# Reshaping a minibinder against an AlpA family regulator

The starting design is an 81-residue minibinder: SSESRELKIRRLLRIMLRLIKQLKKALRSGSGEESSEDVEDLIAIAKVVIEVFRKRFPDGHASPEAQRAFRELEELVKLFQ

Its target is an AlpA family phage regulatory protein from Nitrobacteraceae, or possibly one domain of it: MHPKPSDALVRIQKIIGPNGLIPISRSAFYQGIRDGIYPKPIRLGKRTSVWRVSELLRVIEGGHGK

Predicted complex (target, then binder):
């Protein structure tokens, strides 16, 4: 599950909040996942969820992020 | 259409500017506000953004603002390598 050189995996802290890729609240982000707007997480074990940056950027380009 | 392209450029510009700000803060501070893992994450994100921008907006296809931010982000990432 290693990302390719042209991709990266990030945790929620790099996605949400004012300095994140999608500067929205945690609840809004998870609601967006339930609504099919944002990609589902990749589980890296029991307590770690990560997302592919490339997938998040595609969503942002489509107008769902800021 | 052209409005959709311009909006995509502006969204990427905002991301690039936030990354630039955070990476510059990491270079200036050394205060411990950013961990080495946080800086590594920022660099990894920046590399993906740079690649996406380069593929989607070849030279001359983005606004001057976005092109300048792209070049600055490239330079910053090099400083950490």
């Amino acid at each position: 599950m290693h990302p390719k050189p042209s991709d990266a995996l990030v945790r929620i802290q790099k996605i949400i909040g004012p300095n994140g890729l999608i500067p929205i609240s945690r609840s809004a982000f998870y609601q967006g996942i339930r609504d099919g707007i944002y990609p589902k997480p990749i589980r890296l074990g029991k307590r770690t969820s990560v997302w592919r940056v490339s997938e998040l950027l595609r969503v942002i380009e489509g107008g769902h992020g800021k | 259409s052209s409005e959709s392209r311009e909006l995509k450029i502006r969204r990427l510009l905002r991301i690039m500017l936030r990354l630039i700000k955070q990476l510059k803060k990491a270079l200036r501070s050394g205060s411990g506000e950013e961990s080495s893992e946080d800086v590594e994450d920022l660099i990894a994100i920046a590399k993906v953004v740079i690649e996406v921008f380069r593929k989607r907006f070849p030279d001359g296809h983005a606004s001057p603002e976005a092109q300048r931010a792209f070049r600055e982000l490239e330079e910053l990432v090099k400083l950490f390598q």

Two binder helices meet the target. From helix 1, K8, R11 and I15 gather around target I60 and E61, while R18 hydrogen-bonds to the backbone of target G20. From helix 2, I45, V48, V49 and V52 cover a hydrophobic patch that includes target V10, V53 and L57. Salt bridges flank this patch, linking binder D38 and D41 to target K14, and binder R56 to target E61.

Every structure here is computed, and every statement about binding is drawn from those models without any measurement. Each variant is made from and compared with the current lead, initially the starting design.

## 1. What does I15F/R56N do?

Prediction: The pair is expected to weaken binding.

Binder I15 rests on target I60, and binder R56 pairs with target E61. Phenylalanine adds bulk and asparagine removes a charge, so either could be responsible. The variant cannot be placed reliably on the target.

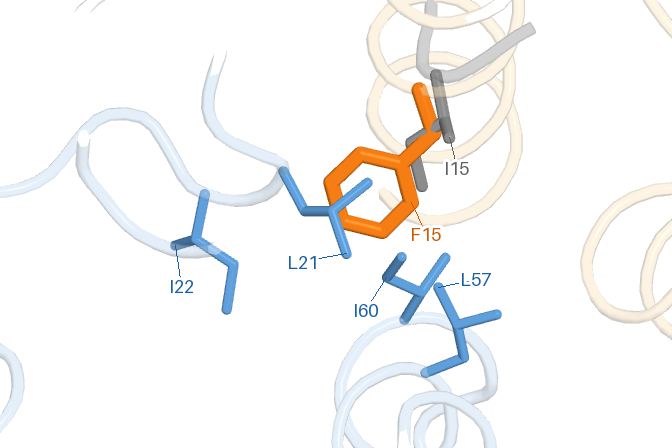
I15F beside target L21, I22, L57 and I60, with the old side chain in gray, the new in orange and target residues in blue. Dashes in these pictures mark polar contacts in a single prediction; the description keeps to bonds found in a majority of the models.

## 2. How does the charge reversal K8E fare?

Prediction: It is computed to be strongly unfavorable.

The original lysine lies against target E61. A glutamate here would plausibly repel that acid, although the modelled complex is too uncertain to show this.

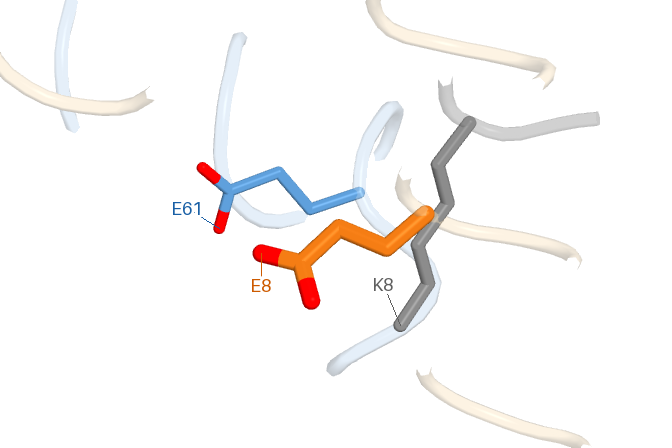
K8E next to target E61.

## 3. What follows from D41G?

Prediction: This variant is a poorer predicted binder.

The aspartate both touches target K14 and forms a salt bridge with it. Glycine offers no side chain and may loosen helix 2. No dependable binding arrangement emerges.

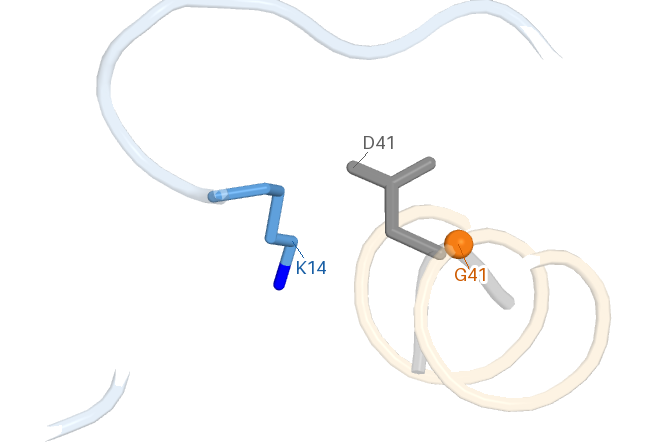
D41G with target K14.

## 4. What if the substitution is R56E?

Prediction: The design is predicted to bind more weakly.

An acid replaces the arginine that pairs with target E61, probably turning attraction into repulsion. Where the glutamate would sit remains unresolved.

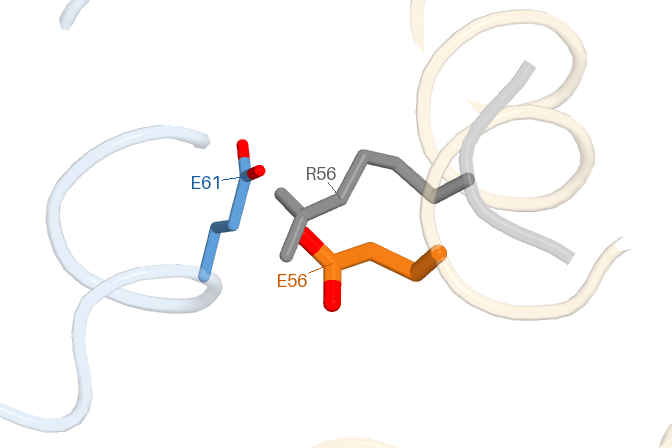
R56E alongside target E61.

## 5. What comes of I45V/R56H?

Prediction: The combination is predicted to be severely damaging.

Binder I45 nestles among target V10, K14 and V53, a space valine may underfill. Histidine, short and mostly neutral, is unlikely to keep the bridge to target E61. The docking is uncertain, and the two effects cannot be separated.

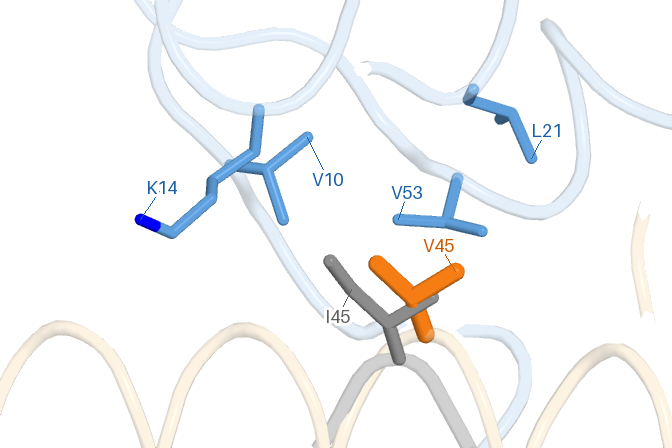
I45V among target V10, K14, L21 and V53.

## 6. How does K8H/E51K compare?

Prediction: It is expected to be a weaker binder.

In the current lead, K8 contacts target E61 and E51 contacts target S6. With both helices altered and no trustworthy geometry, the cause stays open.

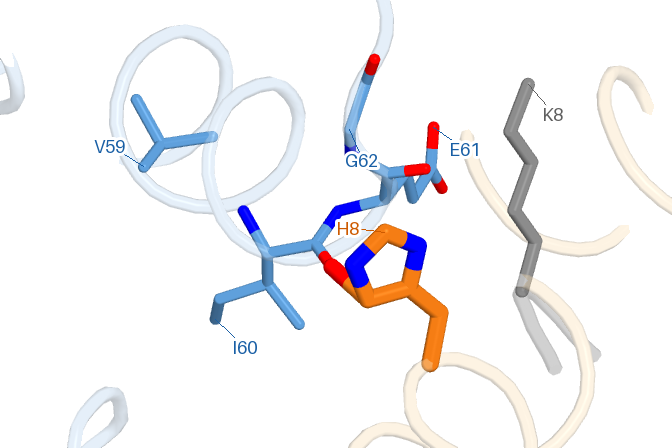
K8H near target V59, I60, E61 and G62.

## 7. And K8S/R14V?

Prediction: This pair is computed to be unfavorable.

Binder K8 meets target E61, whereas binder R14 has no lasting partner on the target. Serine and valine both favor helices less than the residues they replace, so helix 1 may suffer, but the new contacts cannot be established.

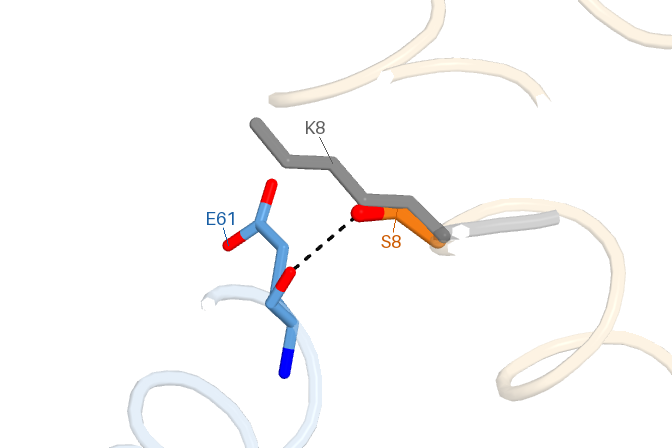
K8S shown with target E61.

## 8. What is the effect of R18F?

Prediction: The substitution is predicted to be damaging.

Arginine donates a hydrogen bond to the backbone of G20, in a target loop. Phenylalanine cannot do so, which may explain why no convincing complex appears.

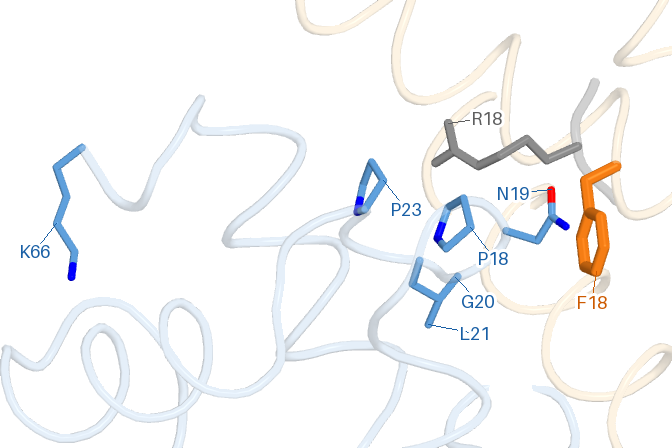
R18F by target P18, N19, G20, L21 and P23.

## 9. What happens with V48Y?

Prediction: Weaker binding is expected.

The valine fits against target D7 and V53. Tyrosine may be too large for that space, though its placement is unclear. The starting design remains the current lead.

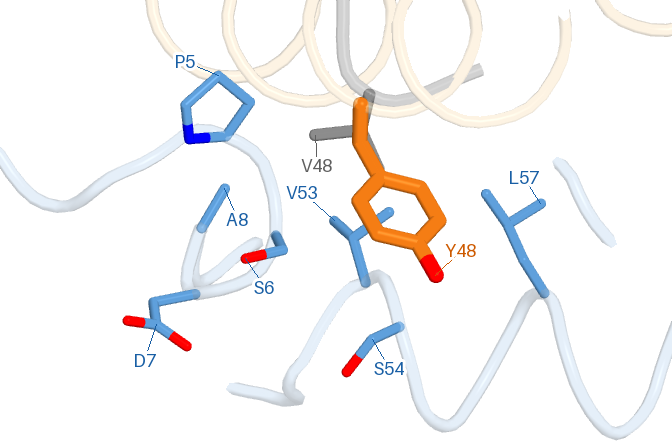
V48Y amid target S6, D7, A8, V53 and S54.

## 10. What does V52R do?

Prediction: The variant is predicted to bind far more tightly and becomes the current lead.

Valine touches only target L57. Arginine keeps that contact, extends from helix 2 along target R58 and E61, and forms a salt bridge with E61. The added packing and charge pairing apparently outweigh the nearby positive charge of target R58.

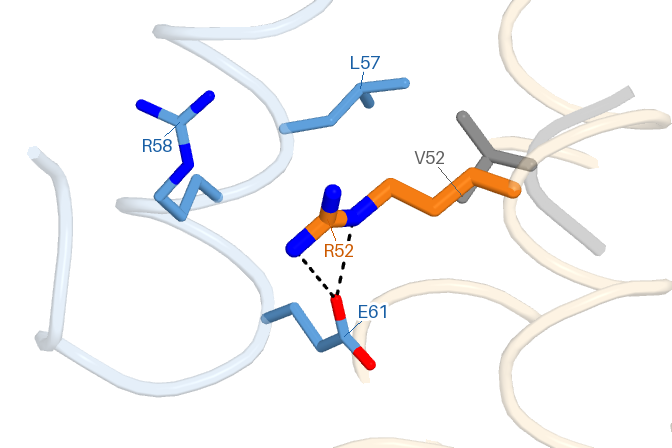
V52R with target L57, R58 and E61.

## 11. How does R52Q fare?

Prediction: It is a much poorer predicted binder.

Glutamine only grazes target S54 and L57. Shorter and uncharged, it gives up the salt bridge to target E61 and most of the packing, suggesting that polarity alone is insufficient.

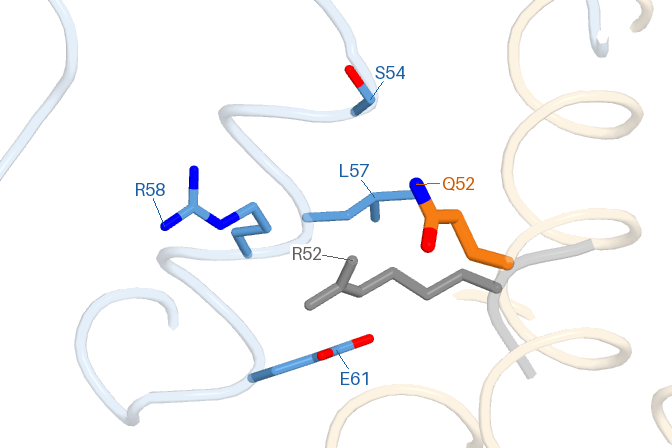
R52Q beside target S54, L57, R58 and E61.

## 12. What about R52I?

Prediction: This is computed to be highly unfavorable.

Isoleucine resembles the original valine and cannot pair with target E61. The binder's position becomes uncertain, consistent with a need for arginine's reach and charge.

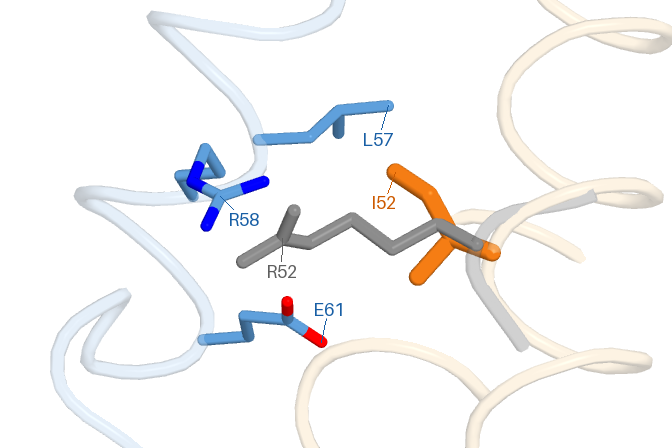
R52I near target L57, R58 and E61.

## 13. What results from S1D/L12A?

Prediction: Much weaker binding is expected.

Binder position 1, in a loop, makes no stable target contact in either form. L12 in helix 1 leans on target E61 in the current lead, and alanine loses that contact. Binder R52 also stops packing against target R58, while binder D41 gains packing against target K14. L12A is the likelier cause, but it is not tested alone.

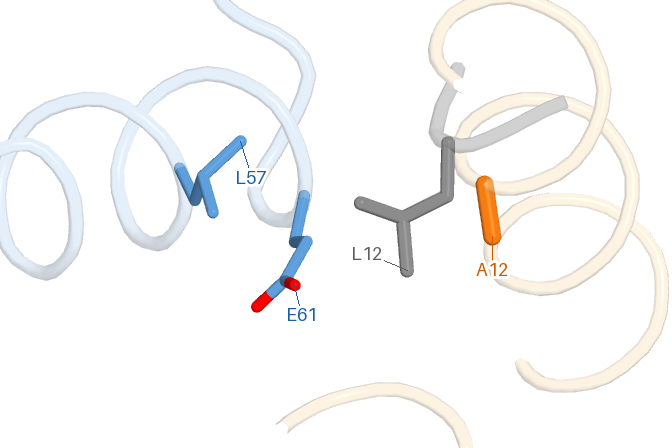
L12A with target L57 and E61.

## 14. How does D38A compare?

Prediction: The variant is predicted to bind more weakly.

The salt bridge from helix 2 to target K14 gives way to a glancing contact. This position seems to benefit from a polar group that can engage the lysine's charged tip.

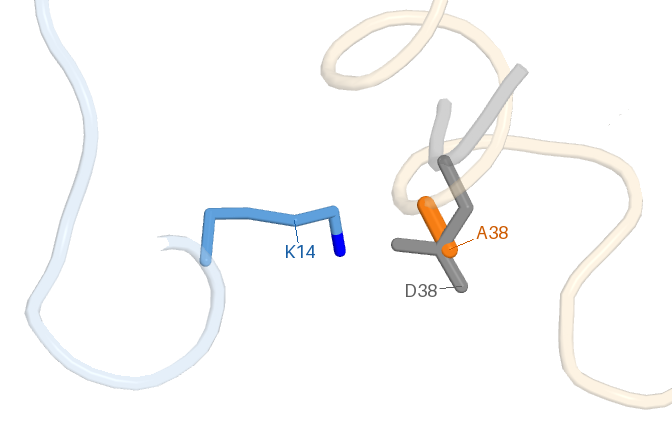
D38A next to target K14.

## 15. What does V48I bring?

Prediction: It is computed to be unfavorable.

In the current lead, valine contacts target D7, V53 and S54. Isoleucine keeps the first two, loses S54 and adds target S6 and A8, while binder D41 picks up packing against target K14. These contacts do not clearly explain the result, though V48Y also suggests limited room.

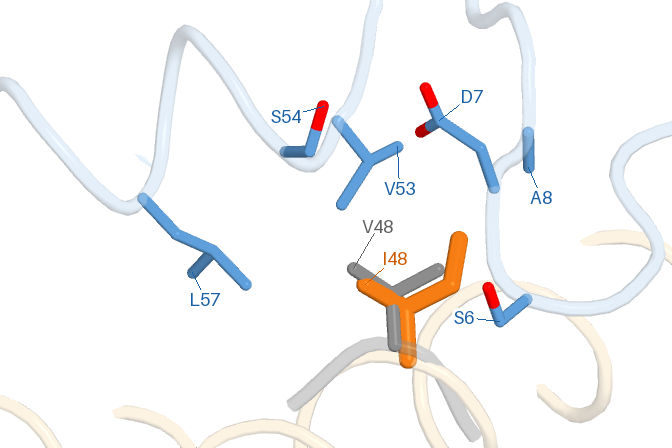
V48I among target S6, D7, A8, V53 and S54.

## 16. What follows from D41A?

Prediction: This is a better predicted binder, and it becomes the current lead, retaining V52R.

Alanine trades a salt bridge with target K14 for packing against the same lysine. Unlike the glycine tried in the starting design, it supplies a methyl group and favors a helix. Those properties may matter more here than charge, especially with binder D38 still available to the lysine.

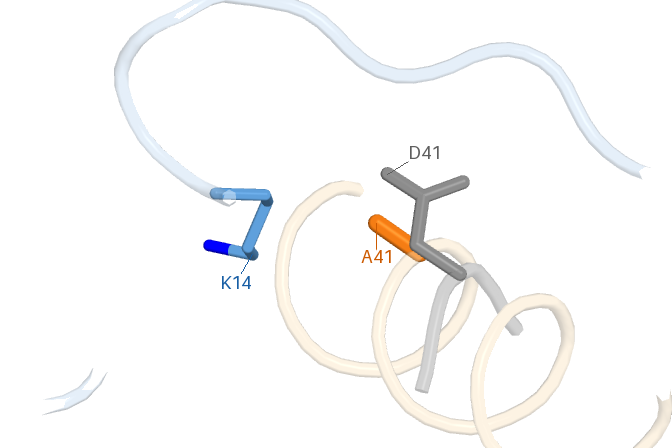
D41A alongside target K14.

## 17. What happens with K8A?

Prediction: It is predicted to be tolerated, with essentially no change, and is not carried forward.

Alanine still touches target E61, and binder R56 adds packing there. Lysine's charge therefore looks dispensable in this background. Earlier losses involving position 8 may reflect the particular replacements, their accompanying substitutions or the absence of binder R52.

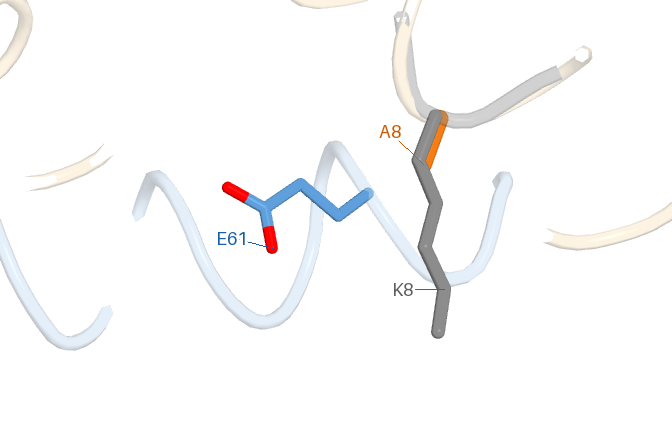
K8A beside target E61.

## 18. What comes of D38S/F57Y?

Prediction: The variant is expected to be a stronger binder, and both substitutions join the current lead.

Serine replaces the salt bridge to target K14 with a hydrogen bond, preserving a polar link that alanine cannot make. In a binder loop, F57 has no consistent target contact, whereas tyrosine, with its added hydroxyl, hydrogen-bonds to target E61. Either or both could supply the gain.

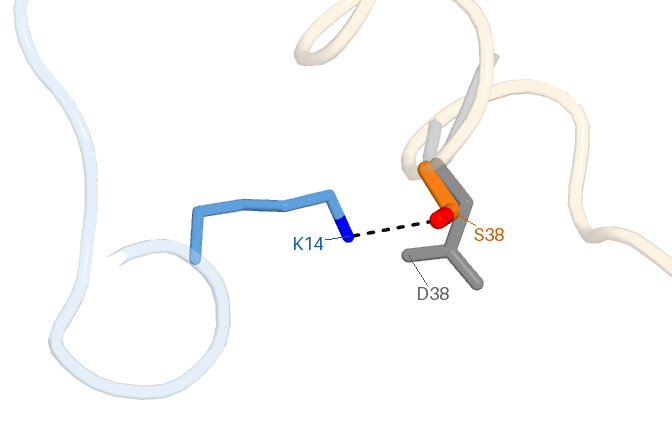
D38S with target K14.

## 19. What is the effect of V49T?

Prediction: It is predicted to be damaging, so the current lead stands.

Valine sits against target L57, which threonine scarcely brushes. The two side chains are similar in size, so the likely cost is putting a hydroxyl against a hydrophobic surface.

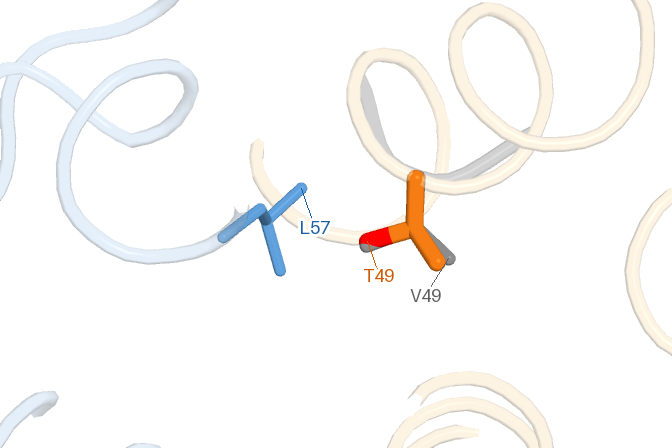
V49T next to target L57.

## What this target wants

The best design overall carries D38S/D41A/V52R/F57Y and is predicted to bind far more tightly than the start, with a confidently modelled interface.

Its sequence is: SSESRELKIRRLLRIMLRLIKQLKKALRSGSGEESSESVEALIAIAKVVIERFRKRYPDGHASPEAQRAFRELEELVKLFQ

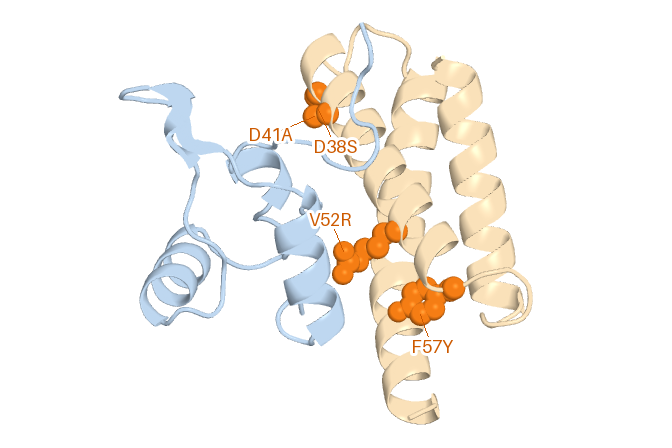
The final complex, with the target in pale blue, the binder in pale orange and side chains that differ from the start as orange spheres.

The predictions favor an aliphatic center, with binder I15, I45, V48 and V49 covering target V10, L21, V53, L57 and I60. Around target E61, they favor a long, positive side chain at binder position 52, where arginine gives the largest gain. Binder R56 adds another salt bridge, R11 and Y57 add hydrogen bonds, and L12 adds packing. At target K14, the preferred arrangement is a small, helix-forming residue at binder position 41 and a hydrogen-bond acceptor at 38.

The predictions argue against acids at binder positions 8 and 56, glycine at 41, extra bulk at 48, a polar group at 49, shorter neutral residues at 52, and a nonpolar ring in place of the hydrogen-bonding arginine at 18.